Scientist: The target is a nucleoside-triphosphatase from Brevundimonas, with this sequence: MGRRPLSPVPPAPGATLVLHGPVGGGKTPRASDLARAAALSGRRVGGVLALKTPAGRRYHDLWTGEEMAKEPAVDGEPVIEVGRFRFRAAAFAWAGQRIATAVAAGADLVIIDEVGPLELRGAGLAAALDALPPGLARVLLVRTGLEDAAAARFAVGPVAFDPPRD

The starting binder is this nanobody: QVQLQESGGGLVQAGGSLRLSCTTSGFTDGLTIYSWFRQAPGEEREFVGRINLLSGPKRYADSVKGRFTISRDNAKNTFYLQMNSLKTEDTAVYYCAARRLFSDDDYWGQGTQVTVSS

In silico complex, binder last:
């Protein structure tokens, strides 16, 4: 079902956009379109996208274009388990550091892919989100059902939803 | 299908300058990450620099920082590698590459020879 907006609008300074949808429903492609639109309008975009390709799952650092594999973990490497997946704990640490680095270097918008149950429990990317300056505009990618919890935990300023709600 | 074509290679004296061009054509929607690489005979392909259209700073290999600059002309579907203060060790075939964010595979140009004479 083709409900995704053609061109999501980046949040204003000091605001939060909750970019929501079902698992596998195109949130990451929508976030990449938003990042491009924001960059073209002169915004300095940081944050991470969680990419899935035939080669596997990895984080993409919007600030530098560098990437870090989330899987597979080698024996003895610390892991974070999400459902049946075993992700490298180092990948989450790397992503958090990349978010922080972009902010320190002058990003005025960060895109976080994603805020899920792990982050709502204070793990995963939660520490990086908690460390964001309170005036920094942010886009939170959130699966359907978690929108209100993610906004309550991590949003700043006015909160908008894409797709819009009631 | 995406096609990349390099141009602007050639022979140049050490200390000189050269500008390489990479023109993209075909179905280019979604191309996001644009890179230059080089390969000297008998060596592995080496990263030179990258521009990511989603975000901020360009990235360069340490060996070329301060001498090489990547730029892009969106109207012409072309990106460039400006090479200044060239050294004999910059002699290589230079390749441009482009990738969609959600792809594992780069599209590659054919390469253009740069030869720096002393």
């Amino acid at each position: 079902m083709g409900r995704r907006p053609l061109s999501p609008v980046p949040p204003a300074p000091g605001a939060t956009l909750v970019l929501h949808g079902p698992v596998g429903g195109g949130k990451t492609p929508r976030a990449s379109d938003l990042a491009r639109a924001a960059a073209l309008s002169g915004r300095r975009v940081g944050g991470v996208l969680a990419l899935k390709t035939p080669a596997g799952r990895r984080y993409h650092d919007l600030w530098t274009g560098e990437e870090m594999a989330k899987e597979p973990a080698v024996d003895g490497e610390p892991v974070i388990e999400v459902g049946r997946f075993r992700f490298r704990a180092a990948a989450f640490a790397w992503a958090g550091q990349r978010i922080a680095t972009a902010v320190a270097a002058g990003a005025d918008l960060v895109i976080i892919d994603e805020v899920g149950p792990l982050e709502l429990r204070g793990a995963g990317l939660a520490a990086a989100l908690d460390a964001l300056p309170p005036g920094l505009a942010r886009v939170l990618l959130v699966r359907t059902g978690l929108e209100d919890a993610a906004a309550a935990r991590f949003a700043v300023g006015p909160v908008a939803f894409d797709p819009p709600r009631d | 299908q995406v096609q990349l074509q390099e141009s602007g290679g050639g022979l140049v004296q050490a200390g000189g300058s050269l500008r390489l061009s990479c023109t993209t054509s075909g179905f280019t929607d979604g191309l996001t990450i644009y890179s230059w690489f080089r390969q000297a005979p008998g060596e592995e392909r080496e990263f030179v620099g990258r521009i990511n259209l989603l975000s901020g700073p360009k990235r360069y290999a340490d060996s070329v920082k301060g001498r090489f600059t990547i730029s892009r002309d969106n109207a012409k579907n072309t990106f460039y590698l400006q090479m200044n203060s060239l050294k004999t060790e910059d002699t290589a075939v230079y390749y441009c590459a482009a990738r969609r964010l959600f792809s594992d595979d780069d599209y590659w140009g054919q390469g253009t020879q740069v030869t720096v004479s002393s």

Colleague: None of these binders has been made or assayed, so the structures and binding effects are all predictions.

Scientist: In the first step, are the binder changes R59->L, R99->M and D104->A likely to strengthen binding?

Colleague: No, they probably weaken it greatly, so the starting design remains our reference, the best so far. Binder R59, R99 and D104 form salt bridges with target E66, E67 and R58, respectively. The uncharged replacements cannot, and the variant has no reliable predicted placement. Charge pairing seems to matter, though no single bridge is isolated.

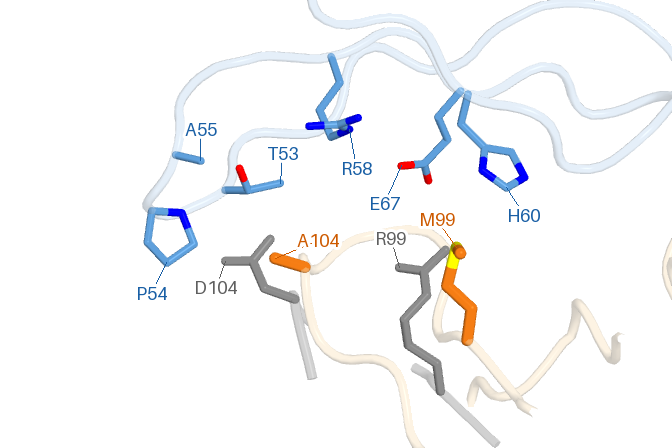
D104->A and R99->M near target T53, R58 and E67, with old side chains in gray, new ones in orange and target residues in blue. Here and below, any dashes link polar atoms that lie close in one sampled model; the text goes by what most predictions agree on, which may be fewer bonds.

Scientist: Could L101->G with F102->H boost binding?

Colleague: No, the pair likely reduces it sharply, and the reference stays. In the binder's CDR3 loop, L101 rests against target L51 and H60, and F102 against target T28, P29 and L51. Glycine has no side chain and histidine is more polar, so I suspect lost hydrophobic contact, although the new arrangement is too uncertain to tell.

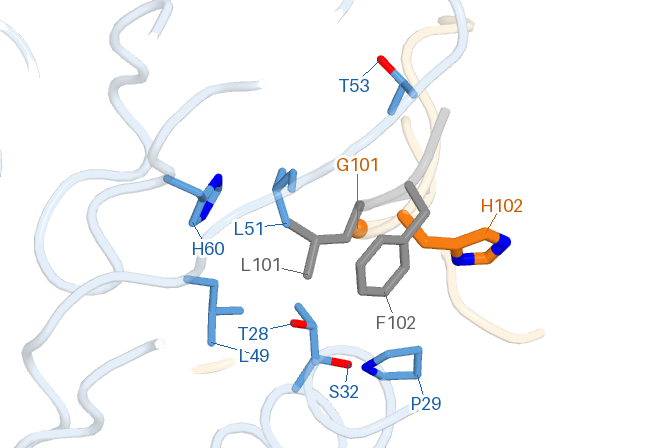
F102->H and L101->G, overlaid on the reference pose, near target T28, P29, L51 and H60.

Scientist: Hypothetically, would R50->G with S103->E make this a worse binder or a better one?

Colleague: Better, by prediction, and this becomes the reference. Binder S103 only grazes target T53 and R58, whereas E103 hydrogen-bonds to R58 through its own backbone. A negative charge may also suit that neighborhood, though no salt bridge appears. Binder position 50 has no lasting target contact before or after, so the contacts cannot explain any share it has in the gain.

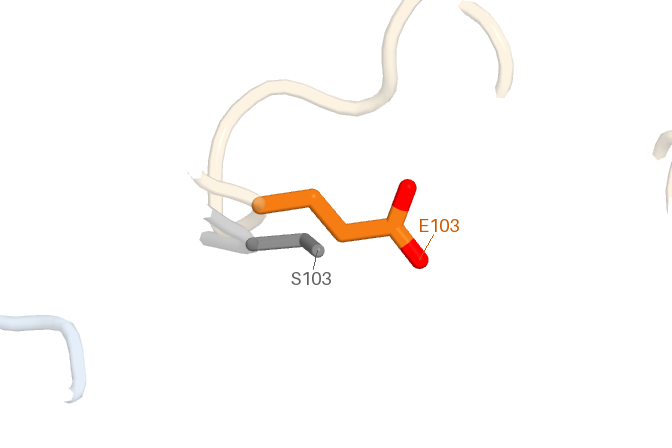
S103->E on the binder, with no target residue near enough to draw.

Scientist: Are R99->S, L101->Q and D104->N likely to tighten binding?

Colleague: No, they probably loosen it a great deal, so none is kept. In the reference, binder R99 and D104 pair with target E67 and R58. These changes remove both binder charges and make the nonpolar L101 polar. No dependable complex emerges, which suggests that hydrogen-bonding groups alone cannot replace that mix of charge and packing.

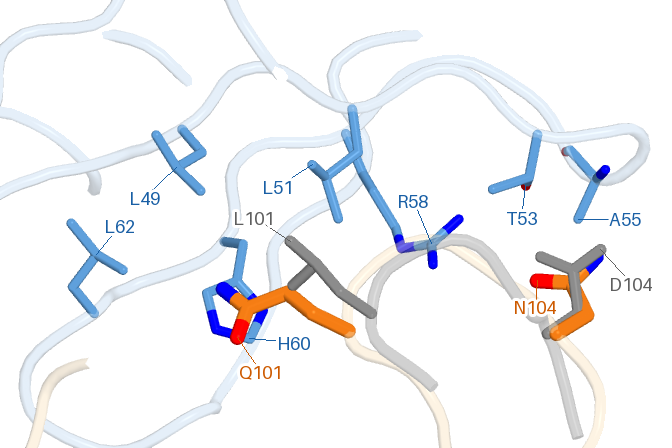
D104->N and L101->Q, overlaid on the reference pose, near target L51, T53, R58 and H60.

Scientist: Could G50->R, N52->T and F102->L raise affinity?

Colleague: No, they likely cut it steeply, and the reference holds. Binder N52 hydrogen-bonds to target H60 and the L62 backbone, and branched threonine may not reproduce that geometry. Leucine offers target T28, P29 and L51 less surface than binder F102 does, and G50->R undoes part of the earlier improved pair. With the variant's placement unresolved, I cannot apportion the loss.

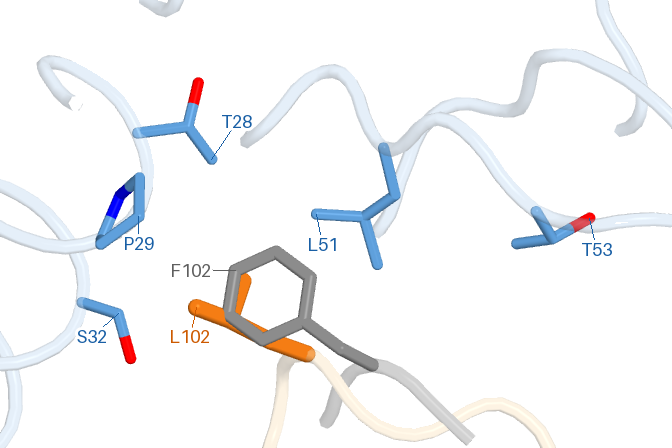
F102->L beside target T28, P29, S32 and L51.

Scientist: Would N52->S with P57->Y make binding worse or better?

Colleague: Far better in the model, so both enter the reference. Binder P57 touches target W63, while the larger Y57 covers T64 too. Binder S52 keeps the bond to the target's L62 backbone but loses H60. Nearby in CDR2, binder L54 gives up target S32 and L62 and gains a backbone-to-backbone hydrogen bond with V45. Binder S55 switches its bond from the target's L62 backbone to that of W63, and binder I33 meets target G65. The gain may come from this resettling of the whole loop.

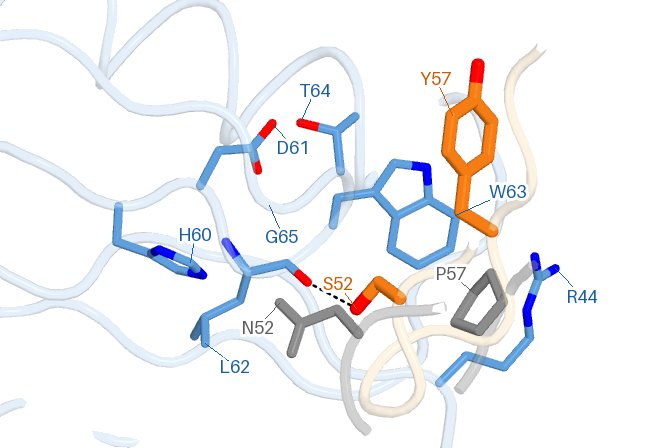
N52->S and P57->Y near target H60, L62, W63 and T64.

Scientist: Is I33->L with S52->N likely to strengthen binding?

Colleague: No, it is probably neutral, so the reference is unchanged. Either side chain at binder position 33 lies against target G65. Binder N52 bonds to the backbone of target W63 as well as L62. Elsewhere, binder L101 gains contact with target S32, while binder R59 loses its packing against target E66. These differences may simply cancel.

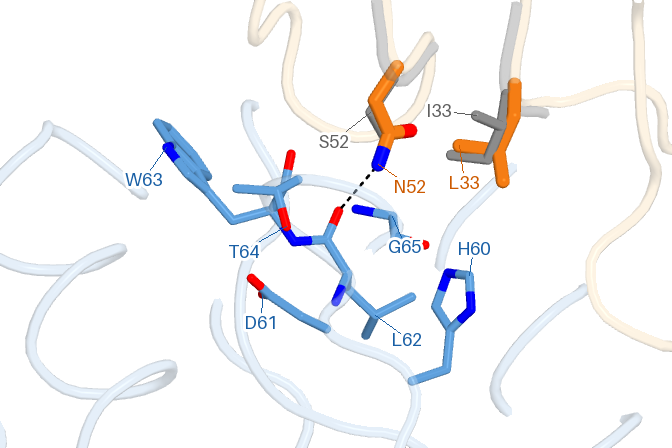
S52->N and I33->L near target L62, W63 and G65.

Scientist: Could L31->I, S52->N and D104->R boost the binder's hold?

Colleague: Yes, they likely do, and all are carried forward. Binder D104 pairs with target R58 and hydrogen-bonds to T53 and the A55 backbone. R104 instead leans on target T53 and forms a salt bridge with E67, despite lying near the positive R58. Binder N52 again bonds to the target's L62 and W63 backbone, and binder I31 makes no persistent contact. Packing by binder I33 on target G65 and by binder R59 on target E66 is lost. The new bridge is a plausible contributor, but its effect is not isolated.

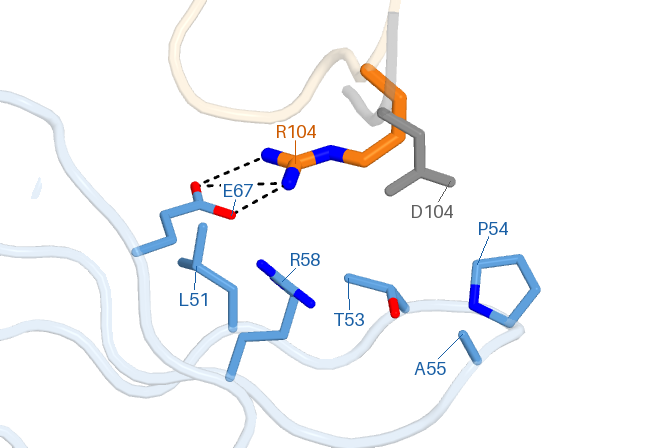
D104->R among target T53, A55, R58 and E67.

Scientist: Would L54->V, Y57->E and R104->Y leave binding worse or better?

Colleague: Much worse, as predicted here, so we keep the reference. Binder V54 retains leucine's contacts with target A35, R36 and V45 and adds L62. Binder E57 gains a salt bridge with target R44 but leaves T64, while binder Y104 trades target T53 and the E67 bridge for contact with P54. Apparently the new contacts do not repay those surrendered.

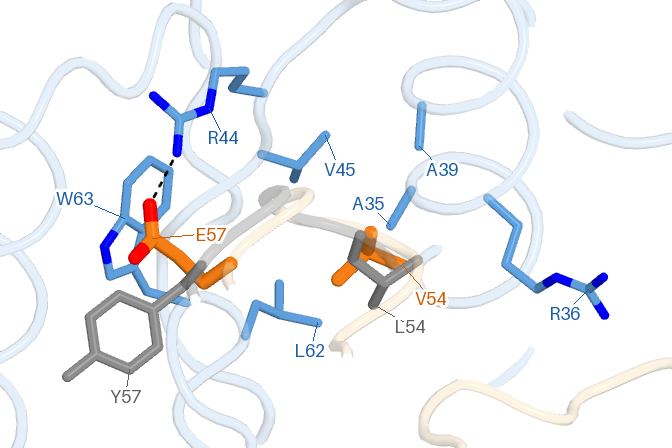
L54->V and Y57->E near target A35, R36, R44 and W63.

Scientist: Are N52->M and S55->W likely to improve binding?

Colleague: No, they probably weaken it severely, and both are dropped. Binder N52 and S55 are small polar residues that hydrogen-bond to the target backbone around L62 and W63. Methionine and tryptophan would likely disrupt those bonds and crowd a close approach, though the model cannot settle on a bound arrangement.

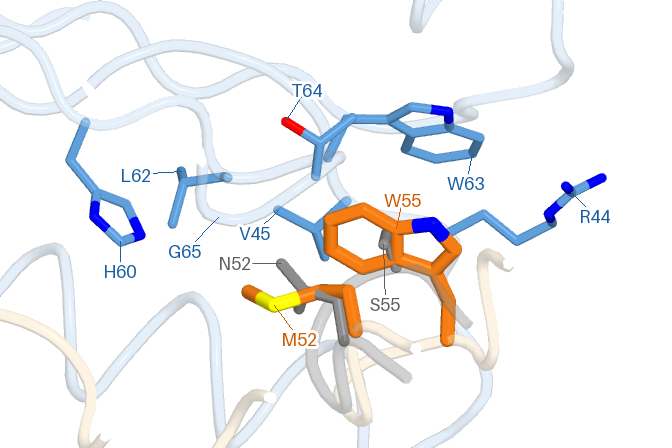
S55->W and N52->M near target R44, L62 and W63.

Scientist: Could G30->W with S55->D increase affinity?

Colleague: No, it likely falls a long way, leaving the reference in place. Binder G30 only brushes target R36, and tryptophan adds considerable bulk there. Binder S55 bonds to the target's W63 backbone, and a charged aspartate cannot donate a hydrogen bond as serine can. Either change could be responsible, since there is no trustworthy pose to inspect.

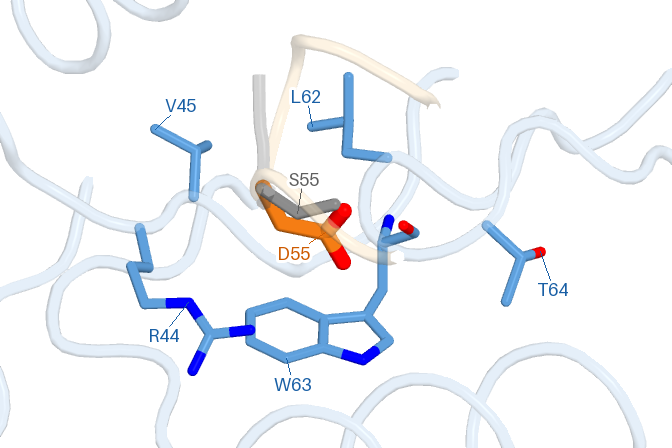
S55->D, overlaid on the reference pose, near target R44, L62 and W63.

Scientist: Hypothetically, would Y57->A with F102->L be worse or better?

Colleague: Neither, by prediction, so the reference stands. Binder A57 keeps target W63 but loses T64, and binder L102 keeps target P29 and S32 but loses T28 and L51. Meanwhile, binder T32 reaches target R36, and binder N52 settles against target W63 and T64. Those additions may compensate for the smaller side chains.

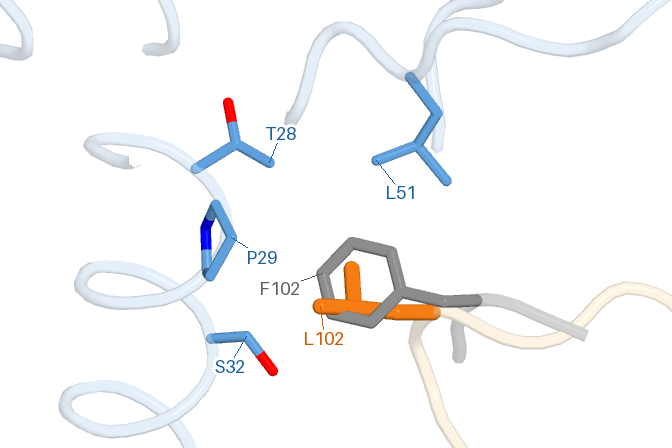
F102->L near target T28, P29, S32 and L51.

Scientist: Are N52->Y, L54->F and L101->Q likely to strengthen binding?

Colleague: No, they probably weaken it greatly and are set aside. Binder Y52 bonds to target H60 and spreads over L62 through G65, but loses asparagine's bonds to the target backbone. Binder F54 adds target L62, and binder Q101 swaps packing against target S32 and H60 for a hydrogen bond to S32. Binder T28, I31 and L53 now engage target R36, while binder F102 lifts off target T28, P29 and S32. The added bulk may shift the binder out of a better fit.

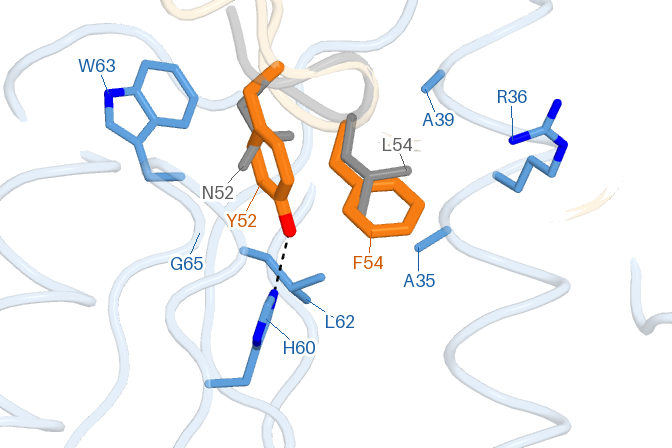
L54->F and N52->Y near target A35, R36, H60, L62 and W63.

Scientist: Could Y57->H with F102->L boost binding?

Colleague: No, binding likely stays level, and the reference is retained. Binder H57 preserves tyrosine's contacts with target W63 and T64, as another flat ring might. Binder L102 again loses target T28 and L51, perhaps offset by binder T32 meeting target R36 and binder L101 meeting target L62. Leucine thus looks tolerable at 102, which casts more suspicion on its earlier companions, G50->R and N52->T, though the reference differs there.

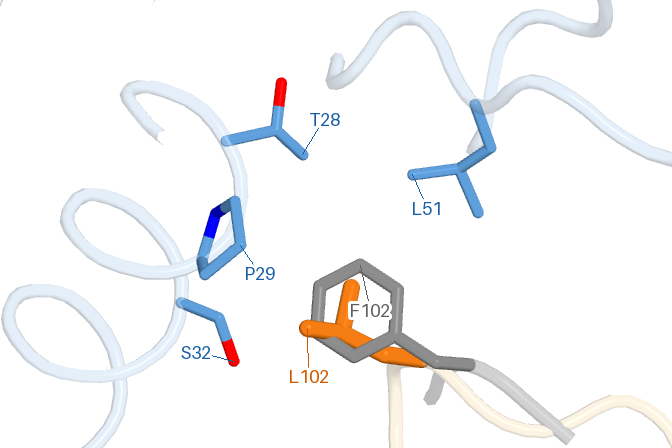
F102->L with target T28, P29, S32 and L51 around it.

Scientist: Would N52->Y with Y57->L make the binder worse or better?

Colleague: Far worse, the prediction says, so neither is adopted. Binder Y52 again exchanges its bonds to the target's L62 and W63 backbone for broad packing and a bond to H60, and the same extra contacts with target R36 appear. Binder L57 holds target T64 but loses W63. Both steps containing Y52 fare poorly, suggesting that this site prefers a small residue that bonds to backbone.

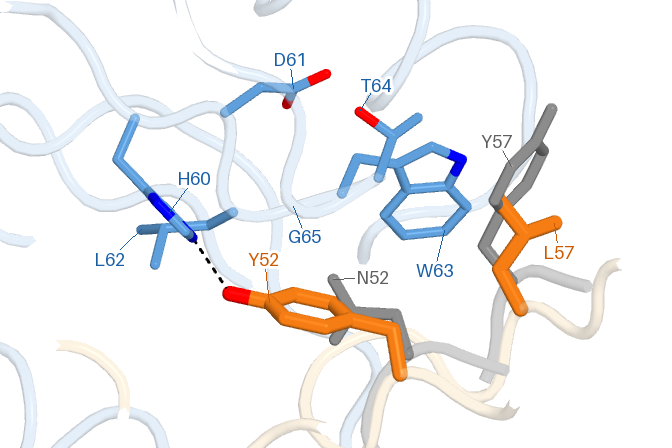
N52->Y and Y57->L along target H60 through G65.

Scientist: Is Y57->A with D105->E likely to tighten binding?

Colleague: No, it probably weakens it, and the reference continues. Binder A57 loses target T64, although binder I33 and R59 regain packing with target G65 and E66, respectively. Binder position 105 has no stable target contact in either form. Since Y57->A is neutral alongside F102->L, the contacts do not fully explain this decline.

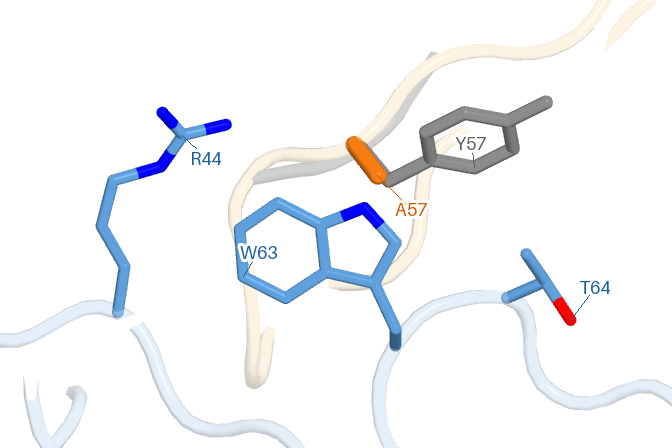
Y57->A near target R44, W63 and T64.

Scientist: Could Y57->N with R104->L raise affinity?

Colleague: No, it likely drops sharply, so both are discarded. Binder N57 hardly reaches target W63 and T64, while binder L104 merely skims target T53 and cannot pair with E67. Weakening the CDR2 and CDR3 contacts together plausibly accounts for the size of the loss.

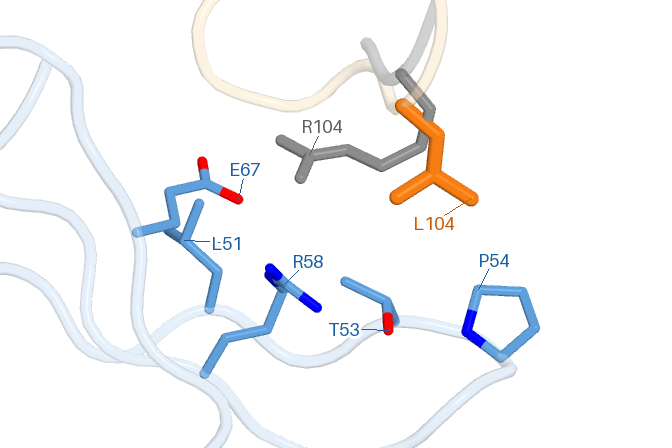
R104->L near target T53, R58 and E67.

Scientist: Would I33->V with L54->I make binding worse or better?

Colleague: Much worse in the model, and the reference stays. Binder V33 loses isoleucine's faint contact with target T64 and G65. Binder I54 keeps target A35, R36 and the backbone bond with V45, and even adds packing against V45 and L62. The contacts do not explain the drop. Branching next to the backbone may suit position 54 poorly, as the step with V54 also hints, but neither change comes alone.

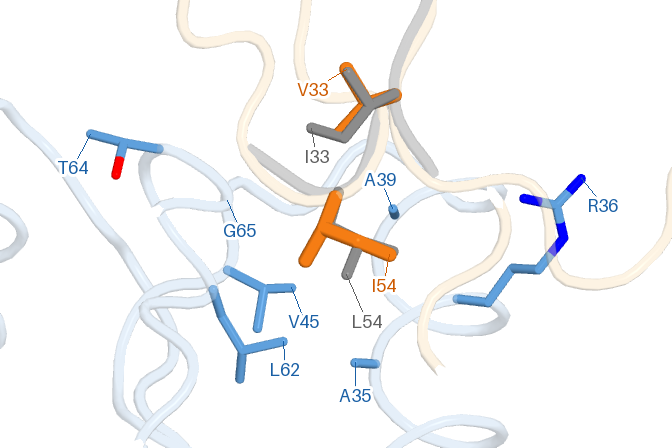
L54->I and I33->V near target A35, R36, V45, L62 and G65.

Scientist: Which design is best overall?

Colleague: The one carrying L31->I, R50->G, P57->Y, S103->E and D104->R, with position 52 back at its original asparagine. It is predicted to bind far better than the start, and its interface is modelled with confidence. Its sequence is: QVQLQESGGGLVQAGGSLRLSCTTSGFTDGITIYSWFRQAPGEEREFVGGINLLSGYKRYADSVKGRFTISRDNAKNTFYLQMNSLKTEDTAVYYCAARRLFERDDYWGQGTQVTVSS

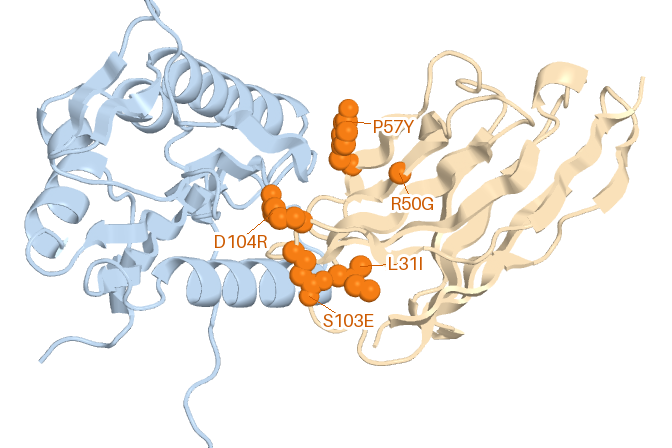
The whole final complex, with the target in pale blue, the binder in pale orange and side chains that differ from the start as orange spheres.

Scientist: So what does this target want from a binder?

Colleague: The predictions favor a CDR2 that fits closely against the target's backbone. That means small polar residues at binder 52 and 55, asparagine or serine at the first and serine at the second, bonding around target L62 and W63. Leucine is favored at binder 54, against target A35 and R36, with its backbone bonded to V45. Tyrosine at binder 57 covers target W63 and T64, though histidine or even alanine is tolerated alongside F102->L.

They also favor nonpolar side chains in CDR3, with binder L101 against target S32 and H60, and phenylalanine, or possibly leucine, at binder 102 against target P29 and S32. Arginines at binder 59 and 104 complement target E66 and E67.

Because the changes come in groups, any rule for a single position is an inference. Still, the predictions argue against bulk at binder 52, bulk or negative charge at 55, replacing the leucine at 54, stripping the nonpolar character from 101 and 102, and leaving 104 uncharged. Extra contact alone is not enough, since several variants add packing and are still predicted to bind much more weakly.